# Mutations in a nanobody designed against a hydroxyacyl-ACP dehydratase

The target is 3-hydroxymyristoyl/3-hydroxydecanoyl-(acyl carrier protein) dehydratase from Erwiniaceae.

Target sequence: MPGLSEELSHFVVSPPQLICHEGEPDNMRCCFIFTADFSGFHGHFPGNPVLPGIVQIMLARYTAAAGKRARLIGVRRCKFLHSIKPGDTVSVDVKPGRHTGEYQAAIACNHIPCTRIVFELEHTGAWQ

Starting nanobody, numbered sequentially along the chain: QVQLQESGGGLVQPGGSLRLSCAASGSTSGIHHMGWYRQDPGKGRELVALIVNNGKKIYAGSVKGRFTISRDNAKNTVYLEMSSLKPEDTAVYYCNAVILTGTGKYIHFWGQGTQVTVSS

Co-folded model of the target and the binder:
Amino acid sequence: MPGLSEELSHFVVSPPQLICHEGEPDNMRCCFIFTADFSGFHGHFPGNPVLPGIVQIMLARYTAAAGKRARLIGVRRCKFLHSIKPGDTVSVDVKPGRHTGEYQAAIACNHIPCTRIVFELEHTGAWQ
Amino acid sequence: QVQLQESGGGLVQPGGSLRLSCAASGSTSGIHHMGWYRQDPGKGRELVALIVNNGKKIYAGSVKGRFTISRDNAKNTVYLEMSSLKPEDTAVYYCNAVILTGTGKYIHFWGQGTQVTVSS
């Protein structure tokens, strides 16, 4: 896990950035592009690399942490809609959830919705 | 609208070198990153290298240490210097530019491709 988390940061093309829209909850956004040799694809699947769900949860955590350390407490919901492949432009948008420490992530690749995750991090404070 | 013009492809012997160029023109003020993809006949398009507007570079493991991506910001031009070329580097190389819009959307533009052939 620590080695994969460190490797993950290598593929960030737009680091976590707070996006503020008037009248909307704050949104933390990060963008990734992976090469085929990224170890997160290992064994999944030969000849047809697809980003595993556990790695997608790591993207959501990375984005919500916004450069701080944040421990994942749990995943409440995860819905996979579309595969993510090497070379895709992967955008991750995270909003605060219903309760302190809860977050909602939407992951899209090349503008196609790919994944939705509701998850909880150890209390990290505000994104300010 | 972004237009991309690749140049520098060709035929080279194994161990040789080439320099690809990609000039961006048109509405270039939103370009977030530029890079190179390659495609063999019958295969999918593979990311080779990219450079982000903040200077970050990403390379595929298969080319790391042999290829170098760089950018001339004044000319909106990206270069791929390829050395120690191998037959498996043979492909059509496509330039890619990605614009980040004011609404946070990533929009892709592609060049026409330039052939690189590594053969004895």

All structures and effects reported here come from computational prediction, not measurement.

## H33->F

The H33->F variant, modelled with the target, seems no different as a binder. In CDR1, histidine packs against target I33, while phenylalanine also reaches target V13. Binder H32 stops packing on V13, which may offset the gain. The starting design remains the current lead.

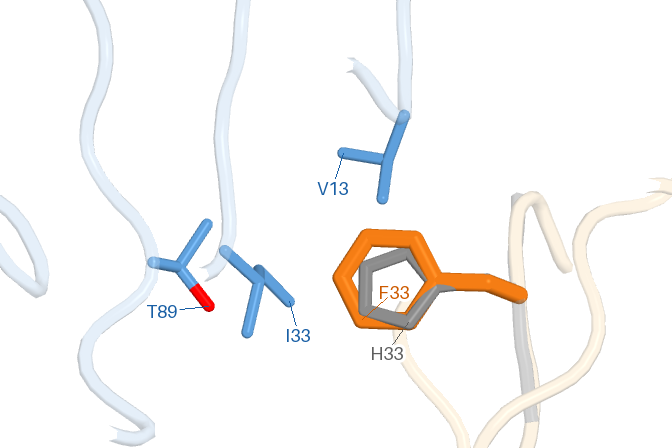
Close-up of H33->F with target V13, I33 and T89, showing the old side chain in gray, the new in orange and target residues in blue. Here and below, any dashes link polar atoms that lie close in one sampled model; some don't hold up in repeat predictions, and the text doesn't count them.

## L50->S and Y59->V

The sequence containing L50->S and Y59->V is predicted to bind far more loosely and is dropped. No reliable complex emerges. In CDR2, L50 covers target I33, whereas Y59 only grazes target T35. Replacing a hydrophobic contact with small, polar serine is a plausible cause, though neither mutation is tested alone.

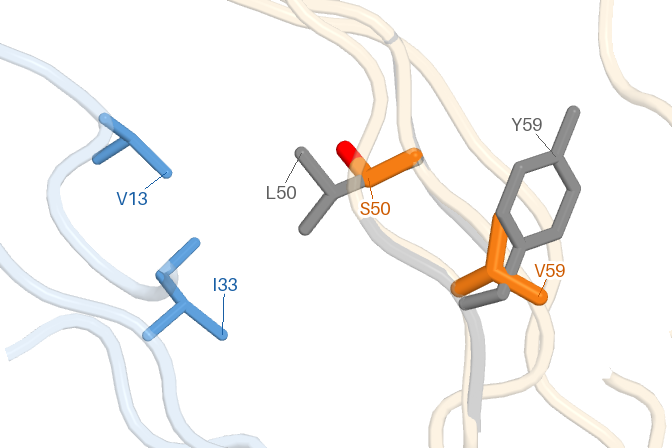
L50->S and Y59->V overlaid on the earlier pose, with target V13 and I33.

## I107->V

I107->V pushes predicted binding upward and gives a new lead. Both side chains at this CDR3 position merely brush target H111. Elsewhere, binder K56 gains packing on target V12 and binder Y37 loses it on target G87. These shifts do not clearly explain the improvement.

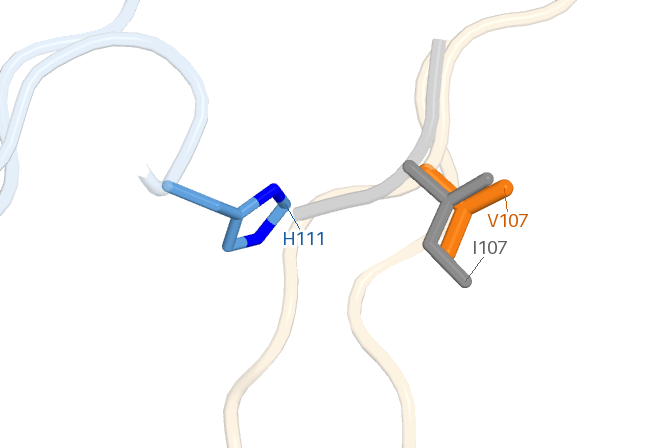
I107->V with target H111.

## V52->P and V107->L

In this binder, V52->P with V107->L sharply reduces computed binding and is not kept. The variant has no dependable pose. V52 in CDR2 packs against target V13, while V107 hardly meets the target. Proline removes a backbone NH and could distort CDR2, but leucine may also contribute.

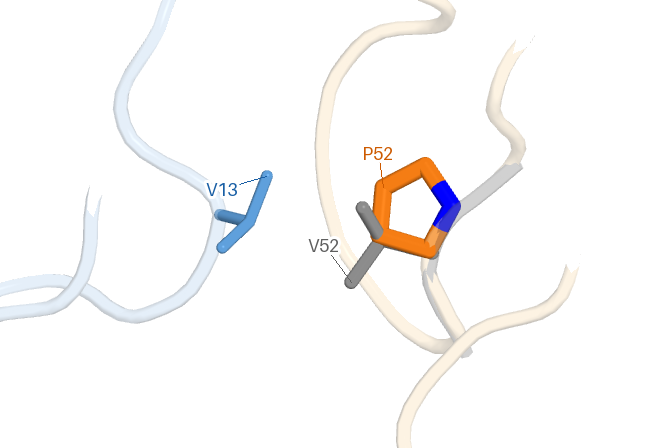
V52->P overlaid on the earlier pose, with target V13.

## H33->F and K105->P

H33->F and K105->P, placed in the current lead, shift predicted binding favorably and are carried forward. F33 again spans target V13 and I33, and P105 in CDR3 retains lysine's packing on target H111. Binder T101 and G102 gain backbone hydrogen bonds to target R29, while binder H32 and K56 lose packing on target V13 and V12, respectively.

Proline may hold CDR3 in a shape suited to R29. The earlier neutral result for H33->F fits that idea, but this step cannot separate the mutations.

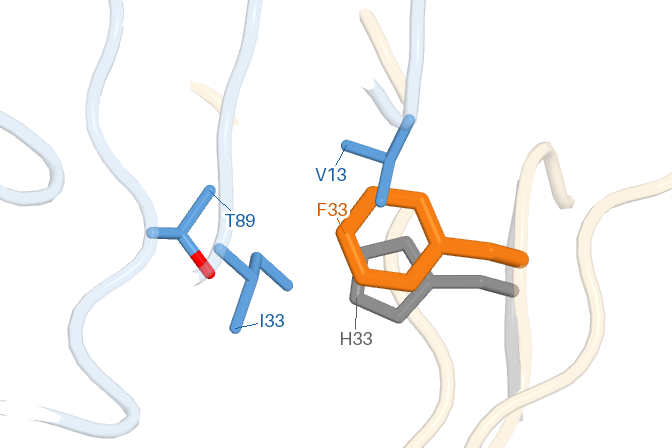
H33->F with target V13, I33 and T89.

## V98->I and P105->L

The variant with V98->I and P105->L appears weaker in the model and is set aside. In CDR3, V98 has no stable contact, and isoleucine only skims target I33 and T89. L105 still packs on target H111, but the backbone bonds from binder T101 and G102 to target R29 disappear, as might happen if proline supports the loop.

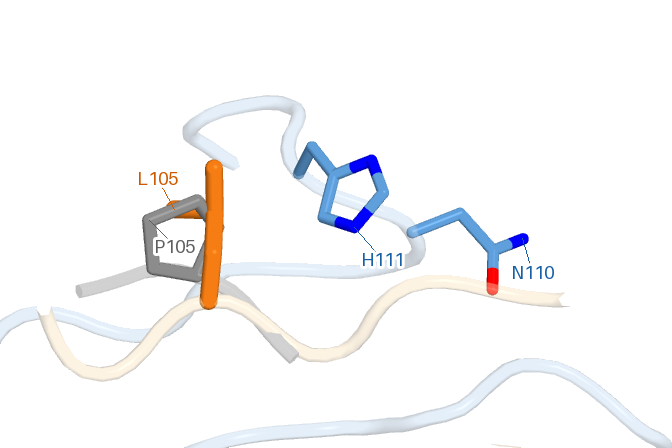
P105->L with target N110 and H111.

## H32->D and V52->A

The sequence carrying H32->D and V52->A is expected to bind much more loosely and is discarded. The model cannot place it with confidence. Both original residues engage target V13, H32 through a hydrogen bond to its backbone and V52 through packing. Aspartate is poorly suited to a backbone carbonyl and alanine offers less surface, so either could be responsible.

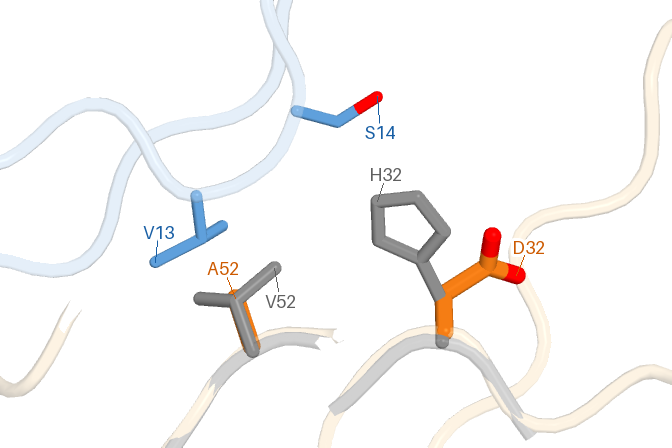
H32->D and V52->A with target V13 and S14.

## V52->Y and T103->W

Together, V52->Y and T103->W drive computed binding steeply downward, so the current lead stands. No convincing pose is found. V52 rests against target V13, and T103 in CDR3 against target H21. Large aromatic rings may crowd either site.

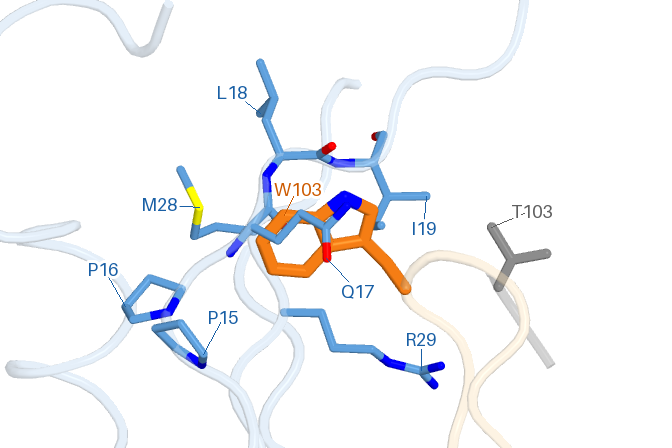
T103->W overlaid on the earlier pose, with target residues including Q17, I19 and R29.

## V52->A and P105->L

Combining V52->A with P105->L greatly reduces predicted binding, and neither is retained. Alanine scarcely reaches target V13, although L105 keeps the contact with target H111. Hydrogen bonds are lost from binder H32 to target V13, binder K56 to target S9, and binder T101 to target R29. Valine may help seat the neighboring loops, though its effect is not isolated.

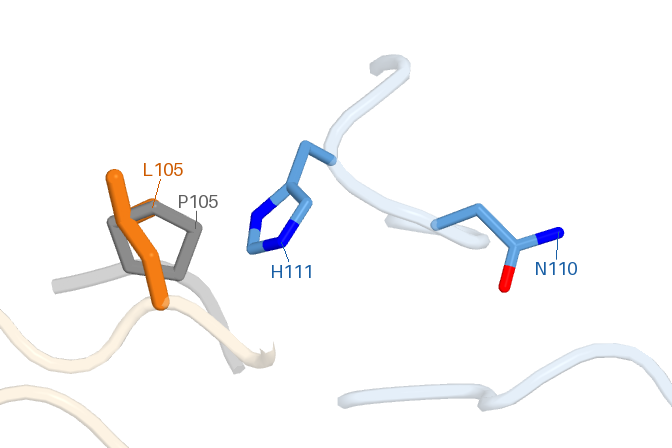
P105->L with target N110 and H111.

## L100->F and G102->I

L100->F and G102->I leave modelled binding about where it was and are not adopted. In CDR3, L100 grazes target S14, whereas phenylalanine packs on target R29. I102 gives up glycine's backbone bond to R29 and only lightly touches that residue and target I19. The gain and loss may cancel.

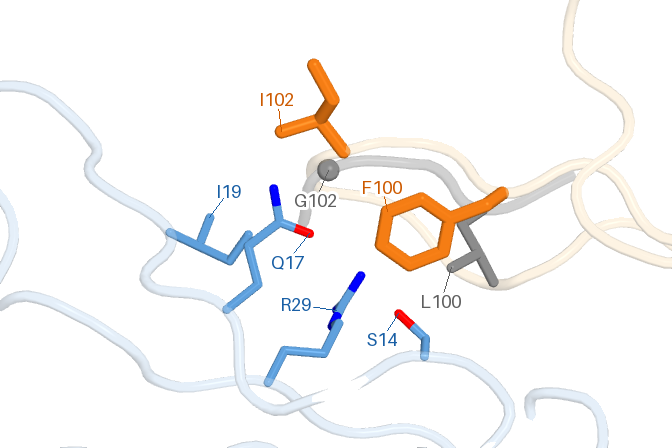
L100->F and G102->I with target S14, Q17, I19 and R29.

## F33->D and I58->T

The variant bearing F33->D and I58->T is modelled as a far weaker binder and is dropped. Its placement on the target is unresolved. F33 covers target V13 and I33, and I58 in CDR2 packs on target F11. A charged and a polar side chain probably suit these nonpolar partners poorly.

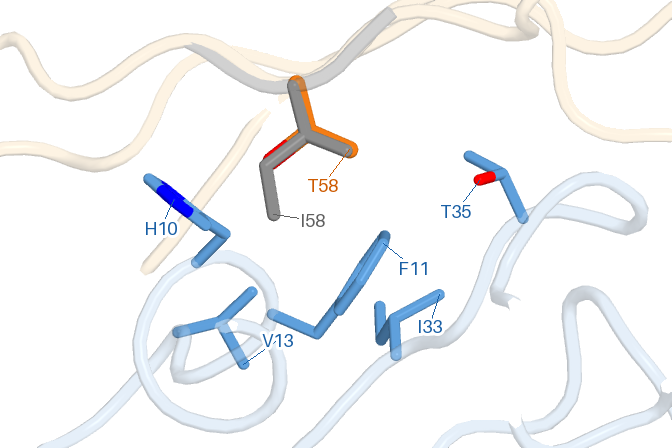
I58->T overlaid on the earlier pose, with target H10, F11, V13, I33 and T35.

## G30->S and H32->D

The sequence with G30->S and H32->D is predicted to bind far less tightly and is not kept. Position 30 in CDR1 makes no lasting contact with either side chain. D32 loses histidine's bond to the target V13 backbone and finds no replacement. Aspartate may be unwelcome here, though losing glycine could also strain the loop.

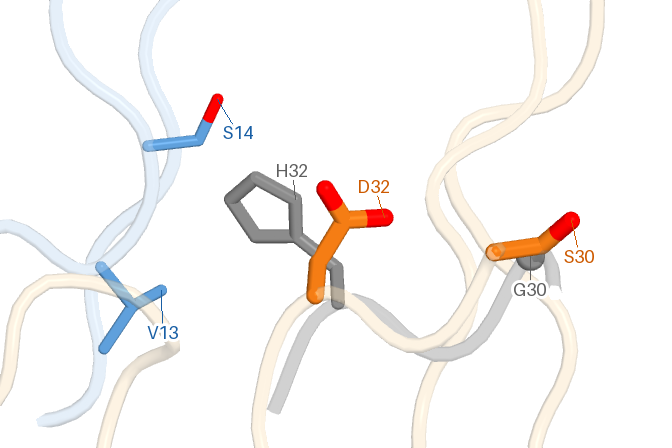
G30->S and H32->D with target V13 and S14.

## F33->Y

F33->Y pushes expected binding downward, so phenylalanine stays. Tyrosine preserves the packing on target V13 and I33 and adds a hydrogen bond to target T89, but binder G102 loses its backbone bond to target R29. Accommodating the hydroxyl may cost more than its new bond returns.

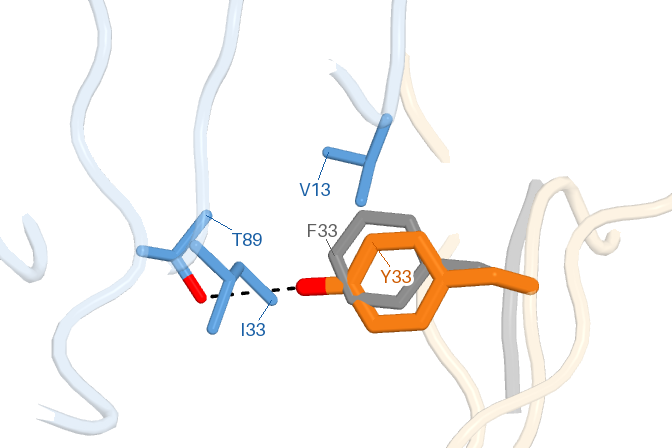
F33->Y with target V13, I33 and T89.

## H32->L and L100->D

In this binder, H32->L with L100->D boosts predicted binding, and the variant becomes the current lead. L32 trades the hydrogen bond to target V13 for packing on target S14, so that bond appears dispensable. D100 loses leucine's faint touch on S14 and has no persistent partner. Binder T103 gains packing on target I19 and a backbone bond to target R29, while binder T101 loses its bond to R29. The benefit cannot be assigned to either mutation alone.

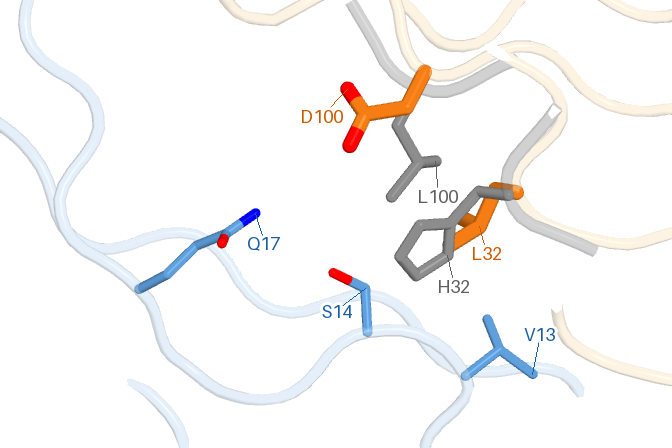
H32->L and L100->D with target V13, S14 and Q17.

## D100->K and G102->L

D100->K and G102->L shift computed binding unfavorably and are not carried forward. Unlike aspartate, K100 hydrogen-bonds to target S14 and Q17, and L102 packs on target I19, which glycine only grazes. Binder K64 also gains a salt bridge to target D37. Binder Y106 loses packing on target S91, but the contacts, mostly gains, do not readily explain the decline.

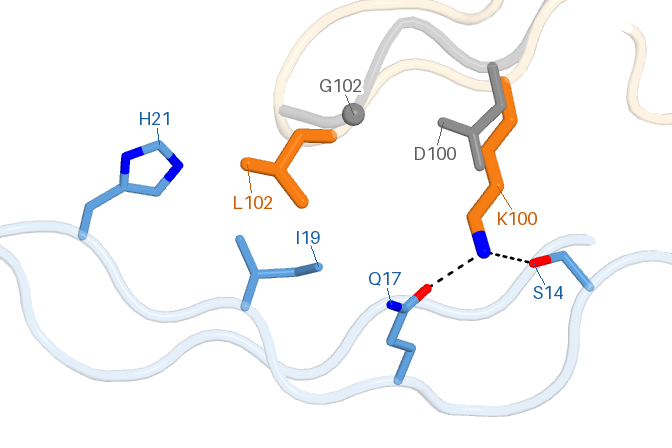
D100->K and G102->L with target S14, Q17, I19 and H21.

## T103->H and Y106->N

The variant with T103->H and Y106->N looks much weaker in the model and is discarded. H103 keeps threonine's contact with target H21 but loses the packing on target I19 and backbone bond to target R29. Y106 in CDR3 lies across target R29, C31 and S91. Asparagine replaces that packing with a hydrogen bond to R29, keeping the backbone bond to target H111. Binder H108 loses its bond to target T89 and packs on H111. Reduced coverage of the target's strands is a likely cause.

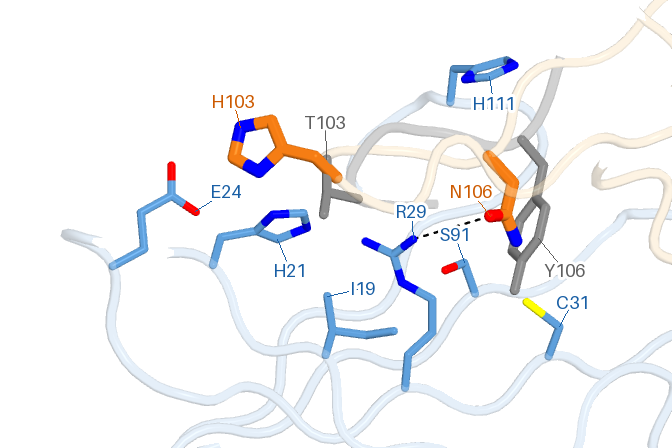
T103->H and Y106->N with target residues including I19, H21, R29, C31, S91 and H111.

## H108->Q

The sequence containing H108->Q is expected to bind about as tightly, and the current lead is retained. H108 in CDR3 hydrogen-bonds to target T89 and N110, which glutamine only brushes. Binder T103 also loses its backbone bond to target R29. These bonds apparently contribute little on balance.

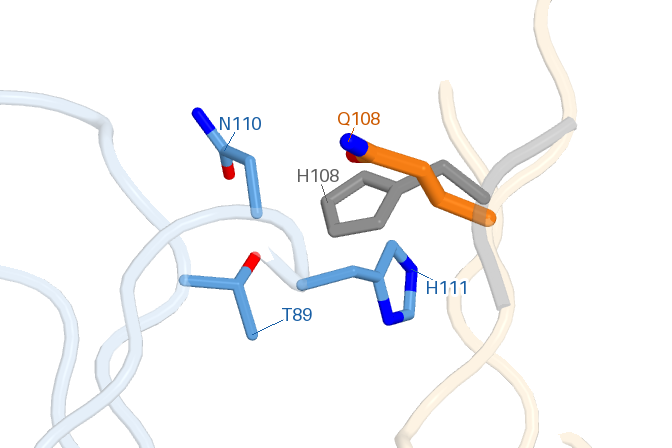
H108->Q with target T89, N110 and H111.

## S29->F and F33->H

S29->F with F33->H sends predicted binding sharply downward and is not adopted. Position 29 in CDR1 has no consistent contact before or after. H33 keeps only target I33, losing phenylalanine's packing on target V13 and T89. Binder L32 gains contact with target C31, but binder I58, G61 and T103 lose contacts with target F11, D37 and R29, respectively. Since histidine and phenylalanine perform alike in the starting design, either F33 matters more in this background or F29 disturbs CDR1.

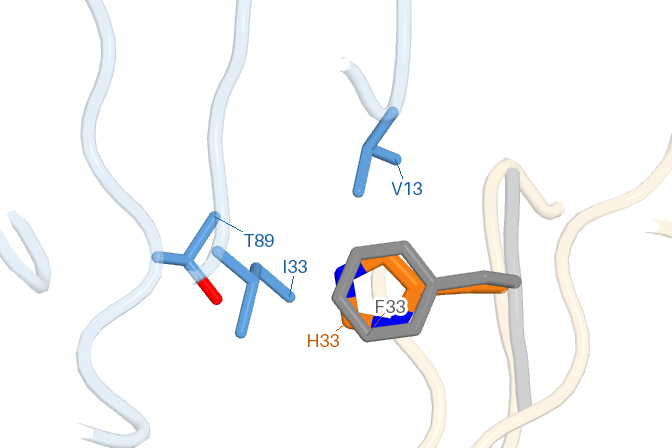
F33->H with target V13, I33 and T89.

## The resulting design

The best design carries H32->L, H33->F, L100->D, K105->P and I107->V. It is predicted to bind far better than the starting nanobody, with a confidently modelled interface.

Final sequence: QVQLQESGGGLVQPGGSLRLSCAASGSTSGILFMGWYRQDPGKGRELVALIVNNGKKIYAGSVKGRFTISRDNAKNTVYLEMSSLKPEDTAVYYCNAVIDTGTGPYVHFWGQGTQVTVSS

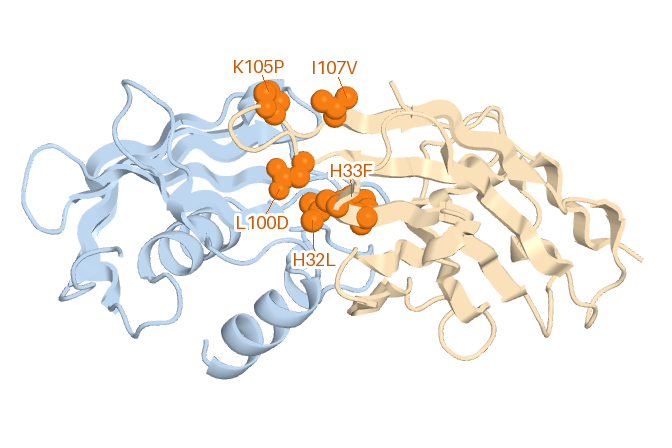
The final complex, with the target in pale blue, the binder in pale orange and side chains that differ from the start as orange spheres.

## What the predictions favor

The predictions favor nonpolar side chains over target F11, V13 and I33, supplied by binder F33, L50, V52 and I58, with L32 beside target S14. Around this patch, binder K56 hydrogen-bonds to the backbone of target S9, H10 and V12, and framework Y37 and G61 bond to target G87 and D37. These polar anchors are never mutated, so their importance is untested.

In CDR3, the favored arrangement has compact T103 against target I19 and H21, P105 against target H111, and aromatic Y106 across target R29, C31 and S91. The backbone of binder T103 and G104 bonds to R29. Valine is preferred to isoleucine at binder position 107, while position 108 tolerates glutamine.

Changes to avoid in the binder include tyrosine at 33, aspartate at 32 or 33, polar replacements at 50, 58 or 106, leucine at 105, bulky rings at 103, and proline, alanine or tyrosine at 52. Apart from tyrosine at 33, these cautions rest on paired mutations. Extra hydrogen bonds alone do not ensure better predicted binding.